The target is a DUF4937 domain-containing protein from Bacillus, and the sequence used here may be a single domain of it. Its binding site combines a helical surface, rich in acidic and polar side chains, with neighbouring strands that offer mostly hydrophobic ones.

Target sequence: MLIKKIVCETDVANAEVFAQAQSRWGALSRVNGFVKQAGGWRKNADGLFIAEIISVWENRQAYDHFMENEHDRIYEENEQKAAILSIEVMLYEEDEPFIHGLLHHPDIRYEPDWTVVRT

The binder is an antibody Fv, which starts as: VH: QVQLQQSGPRLVRPSQTLSLTCAISGDSVSHFDFAWSWIRQSPSRGLEWLGRTVVFPNQINDYAVSVKSRITVNPDTSRNQFTLQLNSVTPEDTALYYCARSIYHGPELPSTKFSYWGQGTLVTVSS VL: QSALTQPASVSGSPGQSITISCTGTSSNIGSNDQVNWYQQHPDKAPKVLLYEVNLRASGVSSRFSGSKSGNTASLTISGLQAEDQADYHCSSMDSNGFAVFGGGTKLTVL

Folding the sequences together gives this model.
């Protein structure tokens, strides 16, 4: 399966704006090849709030098709960017037995409203 | 739907600067998942990628070696557009110019797949 | 001139199959799978047909297929139709992560 991991250092004063924007991904549940998305918060050593989001796709082709053809129908407003101090994106493949651990990390305080599951 | 709309002069004199604009609708030029490129086409050279800009989180510009000394690609987040400037043009810069979008997740995850293109602008360099 | 080499023209009759070659180097086609094919009708922008050697873009007929061996990629069009008459461009990624293109191939359907 294809994993997209997003790691954002956030501005604490604007964390609520980030969280509200992140909760608006519900339409992903109907996208072909989408499996699951979840995320939440942790703190780094400097006390910054770090948002981590994991998005799981059946394969790279499904992810690419979504990005090219369907992303703009689900396109977020720029409000989330105002809260972002830095962002890193990682793409990698992972076998199904390891997906559970990626979505249930003990250091993450998960946001239920950020969770999207395929229908 | 994402659309790329080009504008700019169609005639430029030799030694002047060629300037083109690509206006974006249905997306943001500062979206961190995408890069914005200029590509030109001529009968003698075919398609030729010129350069790209990535705006967020930090601006990164990449330019083809053949034009690197003369090219600038500038994003404008307030107008949701990006521009091409090509200095010191010659008749060999006569081409059909396109803007295009590709997925971009960082310098280690570039994509060279261009799925959205502007309508094209034929620029003639002639005295 | 072009970083990748394509034949200038190919032709075929309706219903036949044709193949368009795209030859690069070990620094581009030979080093990665970012090989793409574009179709371009007159007065229109290029349209992605294939990407990553053999993956079809959304809505592209299964009559279009791609392959790669060493430094050469190939586009095969089976069951030629009049609407397939167009210019075809290949592209690859060079060692800097930049796009490079072939010179283009004009396909004539007779």
């Amino acid at each position: 399966m294809l994993i997209k991991k997003i790691v954002c250092e956030t501005d604490v004063a604007n964390a609520e704006v980030f969280a509200q924007a992140q909760s608006r991904w519900g339409a992903l549940s109907r996208v072909n090849g989408f499996v699951k998305q979840a995320g939440g918060w942790r703190k780094n050593a400097d006390g910054l709030f770090i948002a981590e989001i994991i998005s799981v796709w059946e394969n790279r082709q499904a992810y690419d098709h979504f990005m090219e053809n369907e992303h703009d129908r689900i396109y977020e407003e720029n409000e989330q960017k105002a809260a972002i101090l830095s962002i890193e994106v990682m793409l990698y493949e992972e076998d199904e037995p390891f997906i559970h651990g990626l979505l249930h990390h003990p250091d993450i305080r998960y946001e239920p409203d950020w969770t999207v599951v395929r229908t | 739907q994402v659309q790329l709309q080009q504008s700019g002069p169609r005639l430029v004199r030799p030694s002047q600067t060629l300037s083109l604009t690509c206006a974006i609708s249905g997306d943001s030029v500062s979206h961190f998942d995408f890069a914005w490129s200029w590509i030109r086409q001529s009968p003698s050279r075919g398609l030729e990628w010129l350069g790209r800009t990535v705006v967020f989180p930090n601006q990164i510009n990449d330019y083809a070696v053949s034009v690197k000394s003369r090219i600038t690609v500038n994003p404008d987040t307030s107008r949701n557009q990006f521009t091409l400037q090509l200095n010191s043009v010659t008749p060999e810069d006569t081409a059909l110019y396109y803007c295009a979008r590709s997925i971009y997740h960082g310098p280690e995850l570039p994509s060279t797949k261009f799925s959205y293109w502007g309508q094209g602008t034929l620029v003639t360099v002639s005295s | 001139q072009s970083a990748l080499t394509q034949p200038a023209s190919v032709s075929g009759s309706p219903g036949q199959s044709i193949t368009i070659s795209c030859t690069g180097t070990s620094s581009n086609i030979g080093s990665n799978d970012q090989v793409n094919w574009y179709q371009q009708h007159p007065d229109k922008a290029p349209k992605v047909l294939l990407y990553e050697v053999n993956l079809r873009a959304s809505g592209v007929s299964s009559r279009f297929s791609g392959s790669k061996s060493g430094n050469t990629a190939s586009l095969t069009i089976s069951g030629l139709q009049a609407e397939d008459q167009a210019d075809y461009h290949c592209s690859s990624m060079d060692s800097n992560g930049f796009a490079v293109f072939g010179g283009g191939t004009k396909l004539t359907v007779l």

Binder residues carry the prefix H: for the heavy chain or L: for the light chain, and residues without a prefix belong to the target. Numbering runs sequentially along each chain and follows no antibody scheme. Nothing here is measured: the structures and the outcomes all come from a structure prediction model. Each round mutates the running best, which at first is the starting design.

Q: Round 1 changes I to K at position H:103, in CDR-H3. How does the design fare?

A: It ranks far worse, and the mutation is dropped. H:I103 rests against M67 and E68, and with lysine there the model finds no reliable placement for the binder. Although lysine could in principle pair with E68, the likely problem is that it puts a charge where M67 favors a hydrophobic neighbour.

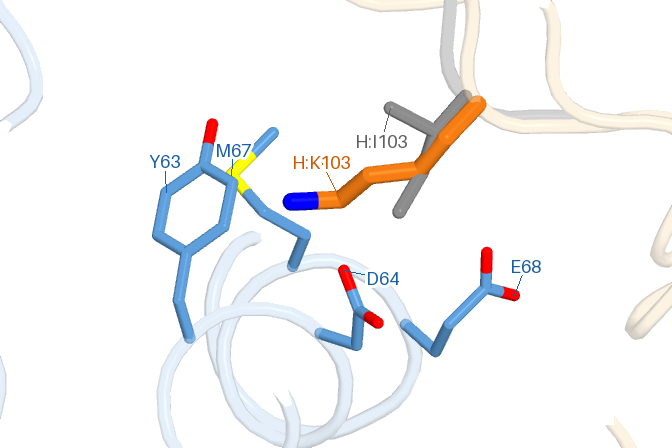
I to K at position H:103, laid onto the earlier pose, with the old side chain gray, the new one orange and target residues Y63, D64, M67 and E68 blue. The close-ups each come from a single predicted structure, whose polar contacts are dashed; the text follows the consensus of the predictions, so the two can differ.

Q: What follows from R to K at position H:101, also in CDR-H3, in round 2?

A: Computed binding is about level, so arginine stays. H:R101 only grazes M67 and E68, whereas lysine forms a salt bridge with D72. A new ion pair need not bring a net benefit, perhaps because both charges give up contact with water to form it.

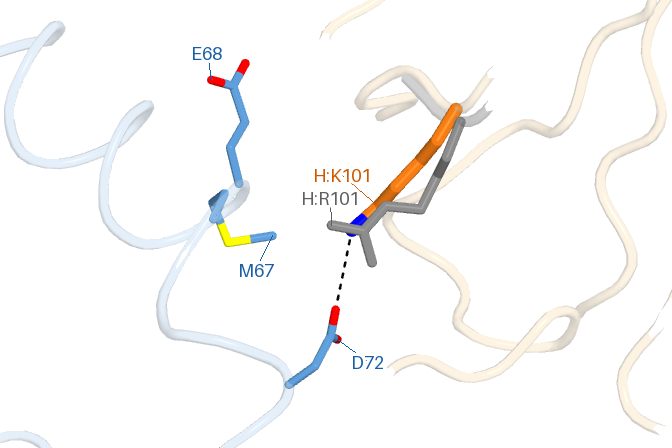
R to K at position H:101, with target residues M67, E68 and D72.

Q: Round 3 tries K to H at position H:113, in CDR-H3. What is the effect?

A: Predicted affinity falls, and lysine is retained. H:K113 lies against the acidic E68, while the histidine variant's complex is too uncertain to read contacts from. Histidine is shorter and mostly neutral, so it is plausibly a poorer partner for a glutamate.

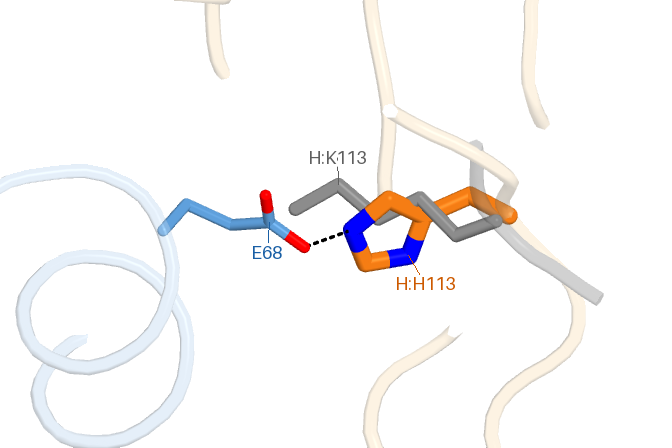
K to H at position H:113, with target residue E68.

Q: In round 4, the mutation is H to I at position H:31, in CDR-H1. How does it rank?

A: It ranks worse, leaving the running best as it is. H:H31 hydrogen-bonds to H71 and sits against both H71 and Y75. Isoleucine's side chain cannot hydrogen-bond, which may account for the result, though the variant yields no dependable structure to check this against.

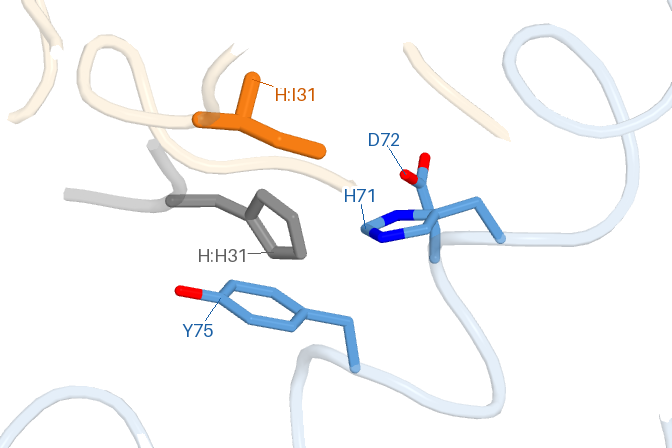
H to I at position H:31, with target residues H71, D72 and Y75.

Q: Round 5 makes the mutation H to K at position H:31. What happens?

A: Computed binding goes up, and this design becomes the running best. Lysine trades histidine's contacts with H71 and Y75 for a salt bridge to D72 and packing against D72 and E77. Taken with the isoleucine result, this suggests that the position suits a polar side chain, especially a positive one able to reach the nearby acids.

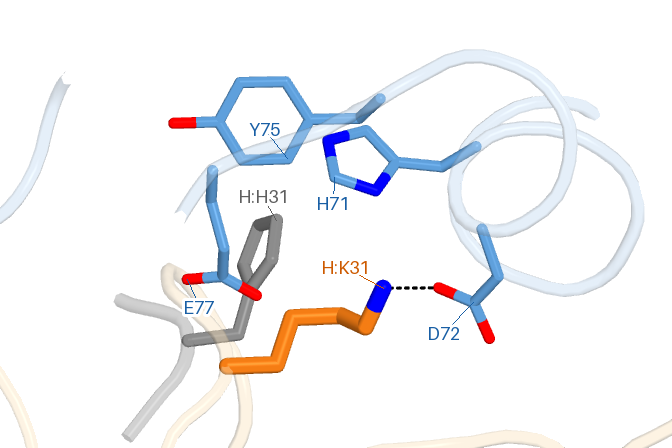
H to K at position H:31, with target residues H71, D72, Y75 and E77.

Q: With H:K31 carried forward, what does S to N at position H:30, in CDR-H1, do in round 6?

A: The ranking is essentially unchanged, and serine is kept. H:S30 hydrogen-bonds to K81 through both backbone and side chain. Asparagine still bonds to K81, though without the backbone link, so either small polar residue seems adequate.

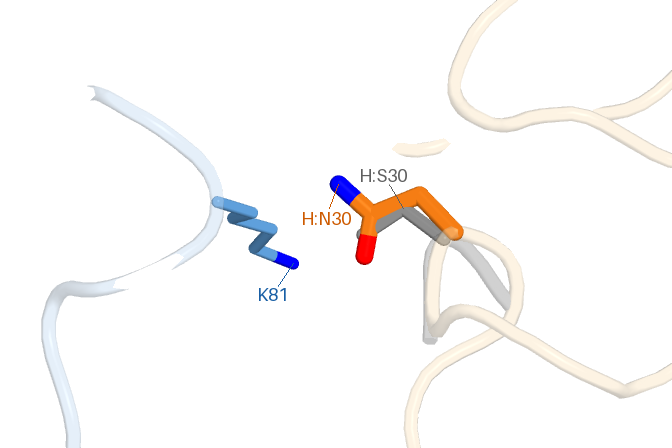
S to N at position H:30, with target residue K81.

Q: Round 7 brings L to Y at position L:55, in CDR-L2. What is the outcome?

A: The result is a predicted loss, so leucine remains. Both side chains lie against Q61, and the differences appear elsewhere. H:L109 gains contact with L91, but H:S115 stops packing against E68 and L:Y51 loses a hydrogen bond to D64. The larger ring may shift the binder at the expense of its hold on the helical surface.

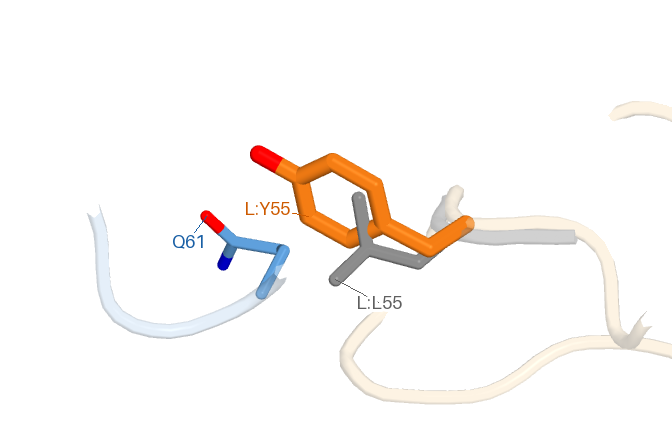
L to Y at position L:55, with the old binder laid onto the new pose and target residue Q61 drawn.

Q: How does the design respond in round 8 to F to E at position H:56, in CDR-H2?

A: Predicted affinity falls sharply, and the mutation is discarded. H:F56 leans on K81 and I84, whereas the glutamate variant cannot be placed with confidence. The ring probably covers I84 and the hydrocarbon stem of K81, a role that a carboxylate fills poorly even with a positive charge nearby.

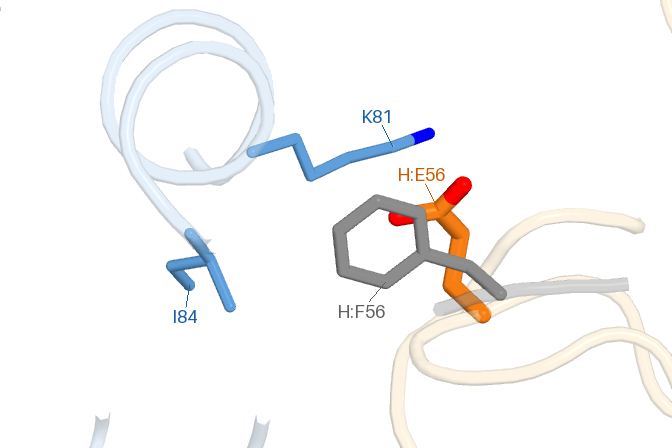
F to E at position H:56, laid onto the earlier pose, with target residues K81 and I84.

Q: Round 9 tests I to N at position H:103. Where does it rank?

A: It ranks far worse than the running best, which keeps isoleucine. The packing against M67 and E68 gives way to a complex the model is unsure of. Asparagine is uncharged and of roughly similar size, so polarity even without a charge appears costly here.

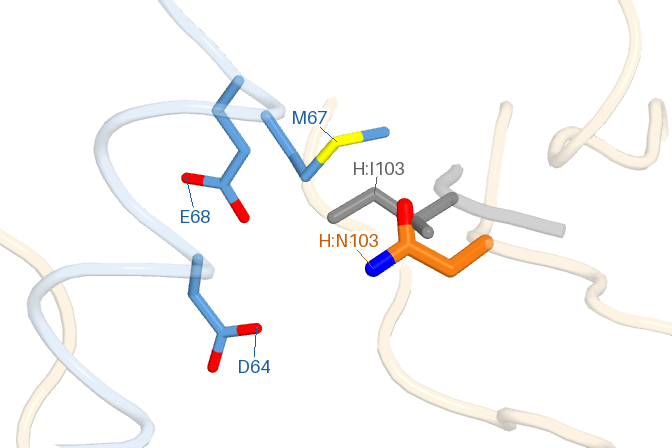
I to N at position H:103, with target residues D64, M67 and E68.

Q: Round 10 changes Y to S at position L:51, in the framework. What does that do?

A: Computed binding goes down steeply, and tyrosine stays. Although outside the CDRs, L:Y51 both presses against D64 and hydrogen-bonds to it. No trustworthy pose emerges with serine, which also has a hydroxyl but is probably too short to make either contact.

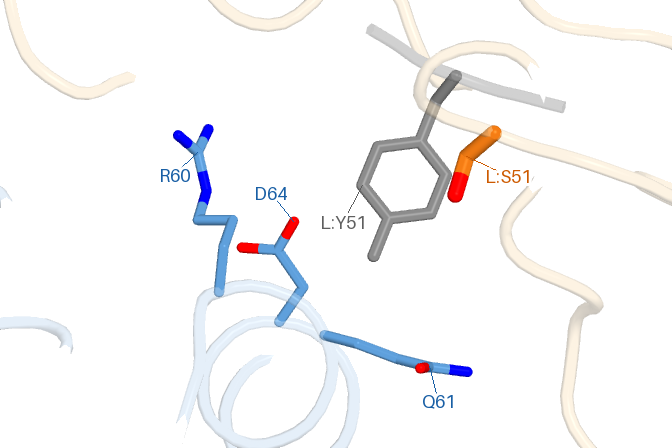
Y to S at position L:51, with target residues R60, Q61 and D64.

Q: What comes of D to E at position H:33, in CDR-H1, in round 11?

A: A large predicted gain makes this the running best. Aspartate and glutamate both form a salt bridge with K4 and touch M67, so the contacts alone do not explain the difference. One possibility is that the extra methylene lets the acid meet K4 with better geometry.

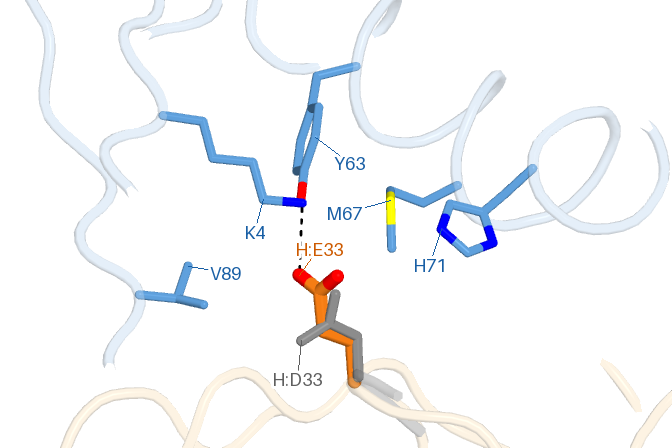
D to E at position H:33, with target residues K4, Y63, M67, H71 and V89.

Q: On the design carrying H:K31 and H:E33, round 12 tries I to L at position H:103. How does it fare?

A: Predicted affinity rises, and leucine joins the running best. It meets the same partners as isoleucine, M67 and E68, so no new contact at this position accounts for the change. Leucine is just as hydrophobic but branches farther from the backbone, which may fit this surface more closely.

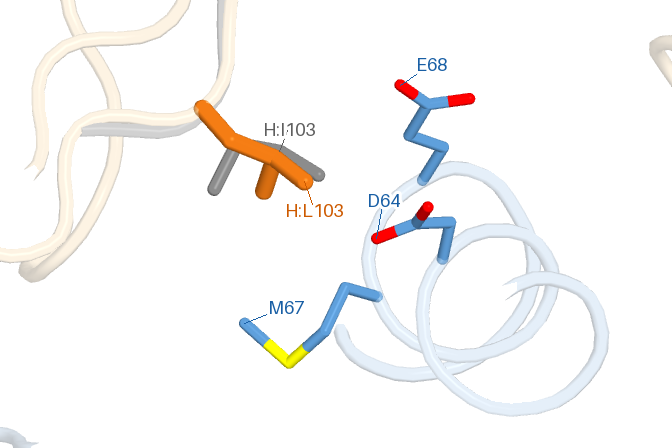
I to L at position H:103, with target residues D64, M67 and E68.

Q: Round 13 makes the mutation L to H at position H:103. What is the result?

A: The predicted loss is large, and leucine is kept. In place of leucine's fit against M67 and E68, histidine gives no well-defined complex. As with lysine and asparagine, the likely cause is a polar group on a spot that prefers hydrocarbon.

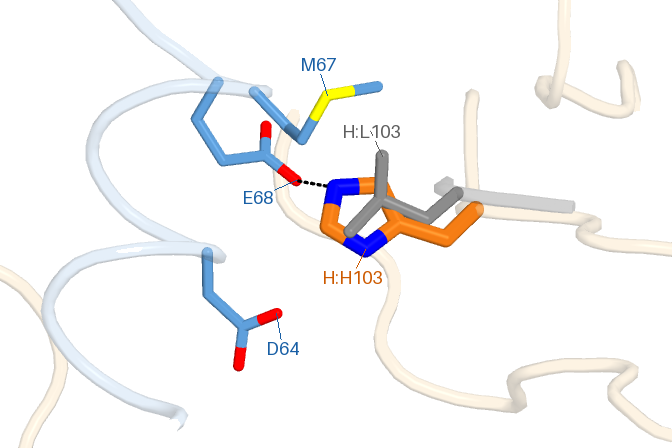
L to H at position H:103, with target residues D64, M67 and E68.

Q: In round 14, how does E to W at position H:33 affect the design?

A: It ranks far worse, so glutamate stays. Tryptophan spreads over K4, M67, I87 and V89 and hydrogen-bonds to E77, but the salt bridge to K4 is gone. Nearby, H:K31 loses the hydrogen bond and packing it has with H71 in the running best, and H:F32 loses contact with V89. The broad ring apparently cannot make up for the missing charge and the disturbed neighbours.

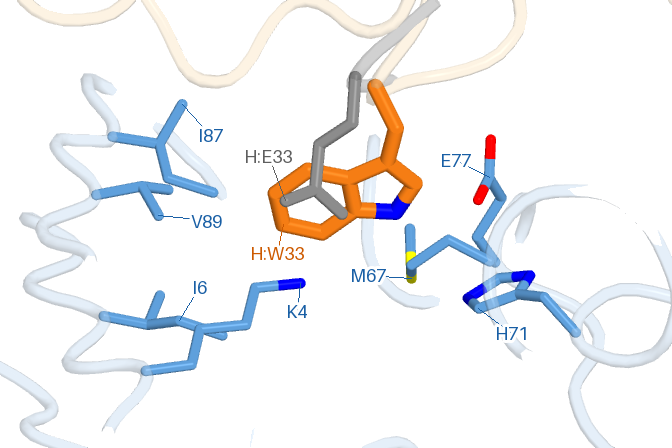
E to W at position H:33, with target residues including K4, M67, H71, E77, I87 and V89.

The best design overall is the one from round 12, which ranks far better than the start and has a confidently modelled interface. It carries H to K at position H:31, D to E at position H:33 and I to L at position H:103.

Final sequence: VH: QVQLQQSGPRLVRPSQTLSLTCAISGDSVSKFEFAWSWIRQSPSRGLEWLGRTVVFPNQINDYAVSVKSRITVNPDTSRNQFTLQLNSVTPEDTALYYCARSLYHGPELPSTKFSYWGQGTLVTVSS VL: QSALTQPASVSGSPGQSITISCTGTSSNIGSNDQVNWYQQHPDKAPKVLLYEVNLRASGVSSRFSGSKSGNTASLTISGLQAEDQADYHCSSMDSNGFAVFGGGTKLTVL

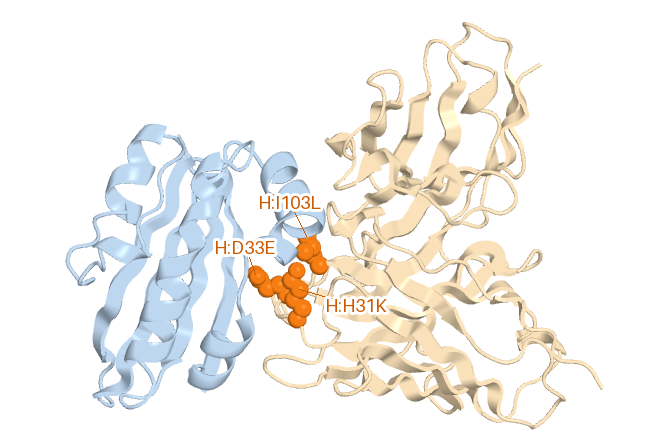
The whole final complex, with the target pale blue, the binder pale orange and the side chains that differ from the start as orange spheres.

Against this target, the predictions favor matched charges in CDR-H1: glutamate at H:33 to pair with K4, and lysine at H:31 to pair with D72 and hydrogen-bond to H71. Positive residues in CDR-H3 also complement the acidic helical surface, with H:K113 bridging to E68 and H:R101 to D72 in the final model. Lysine at H:101 and asparagine at H:30 are each tolerated where tried, without a predicted gain.

The predictions also favor an aliphatic side chain at H:103 against M67 and E68, with leucine ahead of isoleucine, along with phenylalanine at H:56 against K81 and I84 and tyrosine at L:51 against D64. H:F32, H:P57 and H:H105 cover the strand residues I87, V89 and L91 in the model, though no round tests them.

The choices that lower computed binding are polar or charged residues at H:103, glutamate at H:56, serine at L:51, isoleucine at H:31, histidine at H:113, and bulky rings at H:33 or L:55. A charged target residue does not always call for the opposite charge: beside E68 at H:103 and K81 at H:56, the predictions favor hydrophobic packing.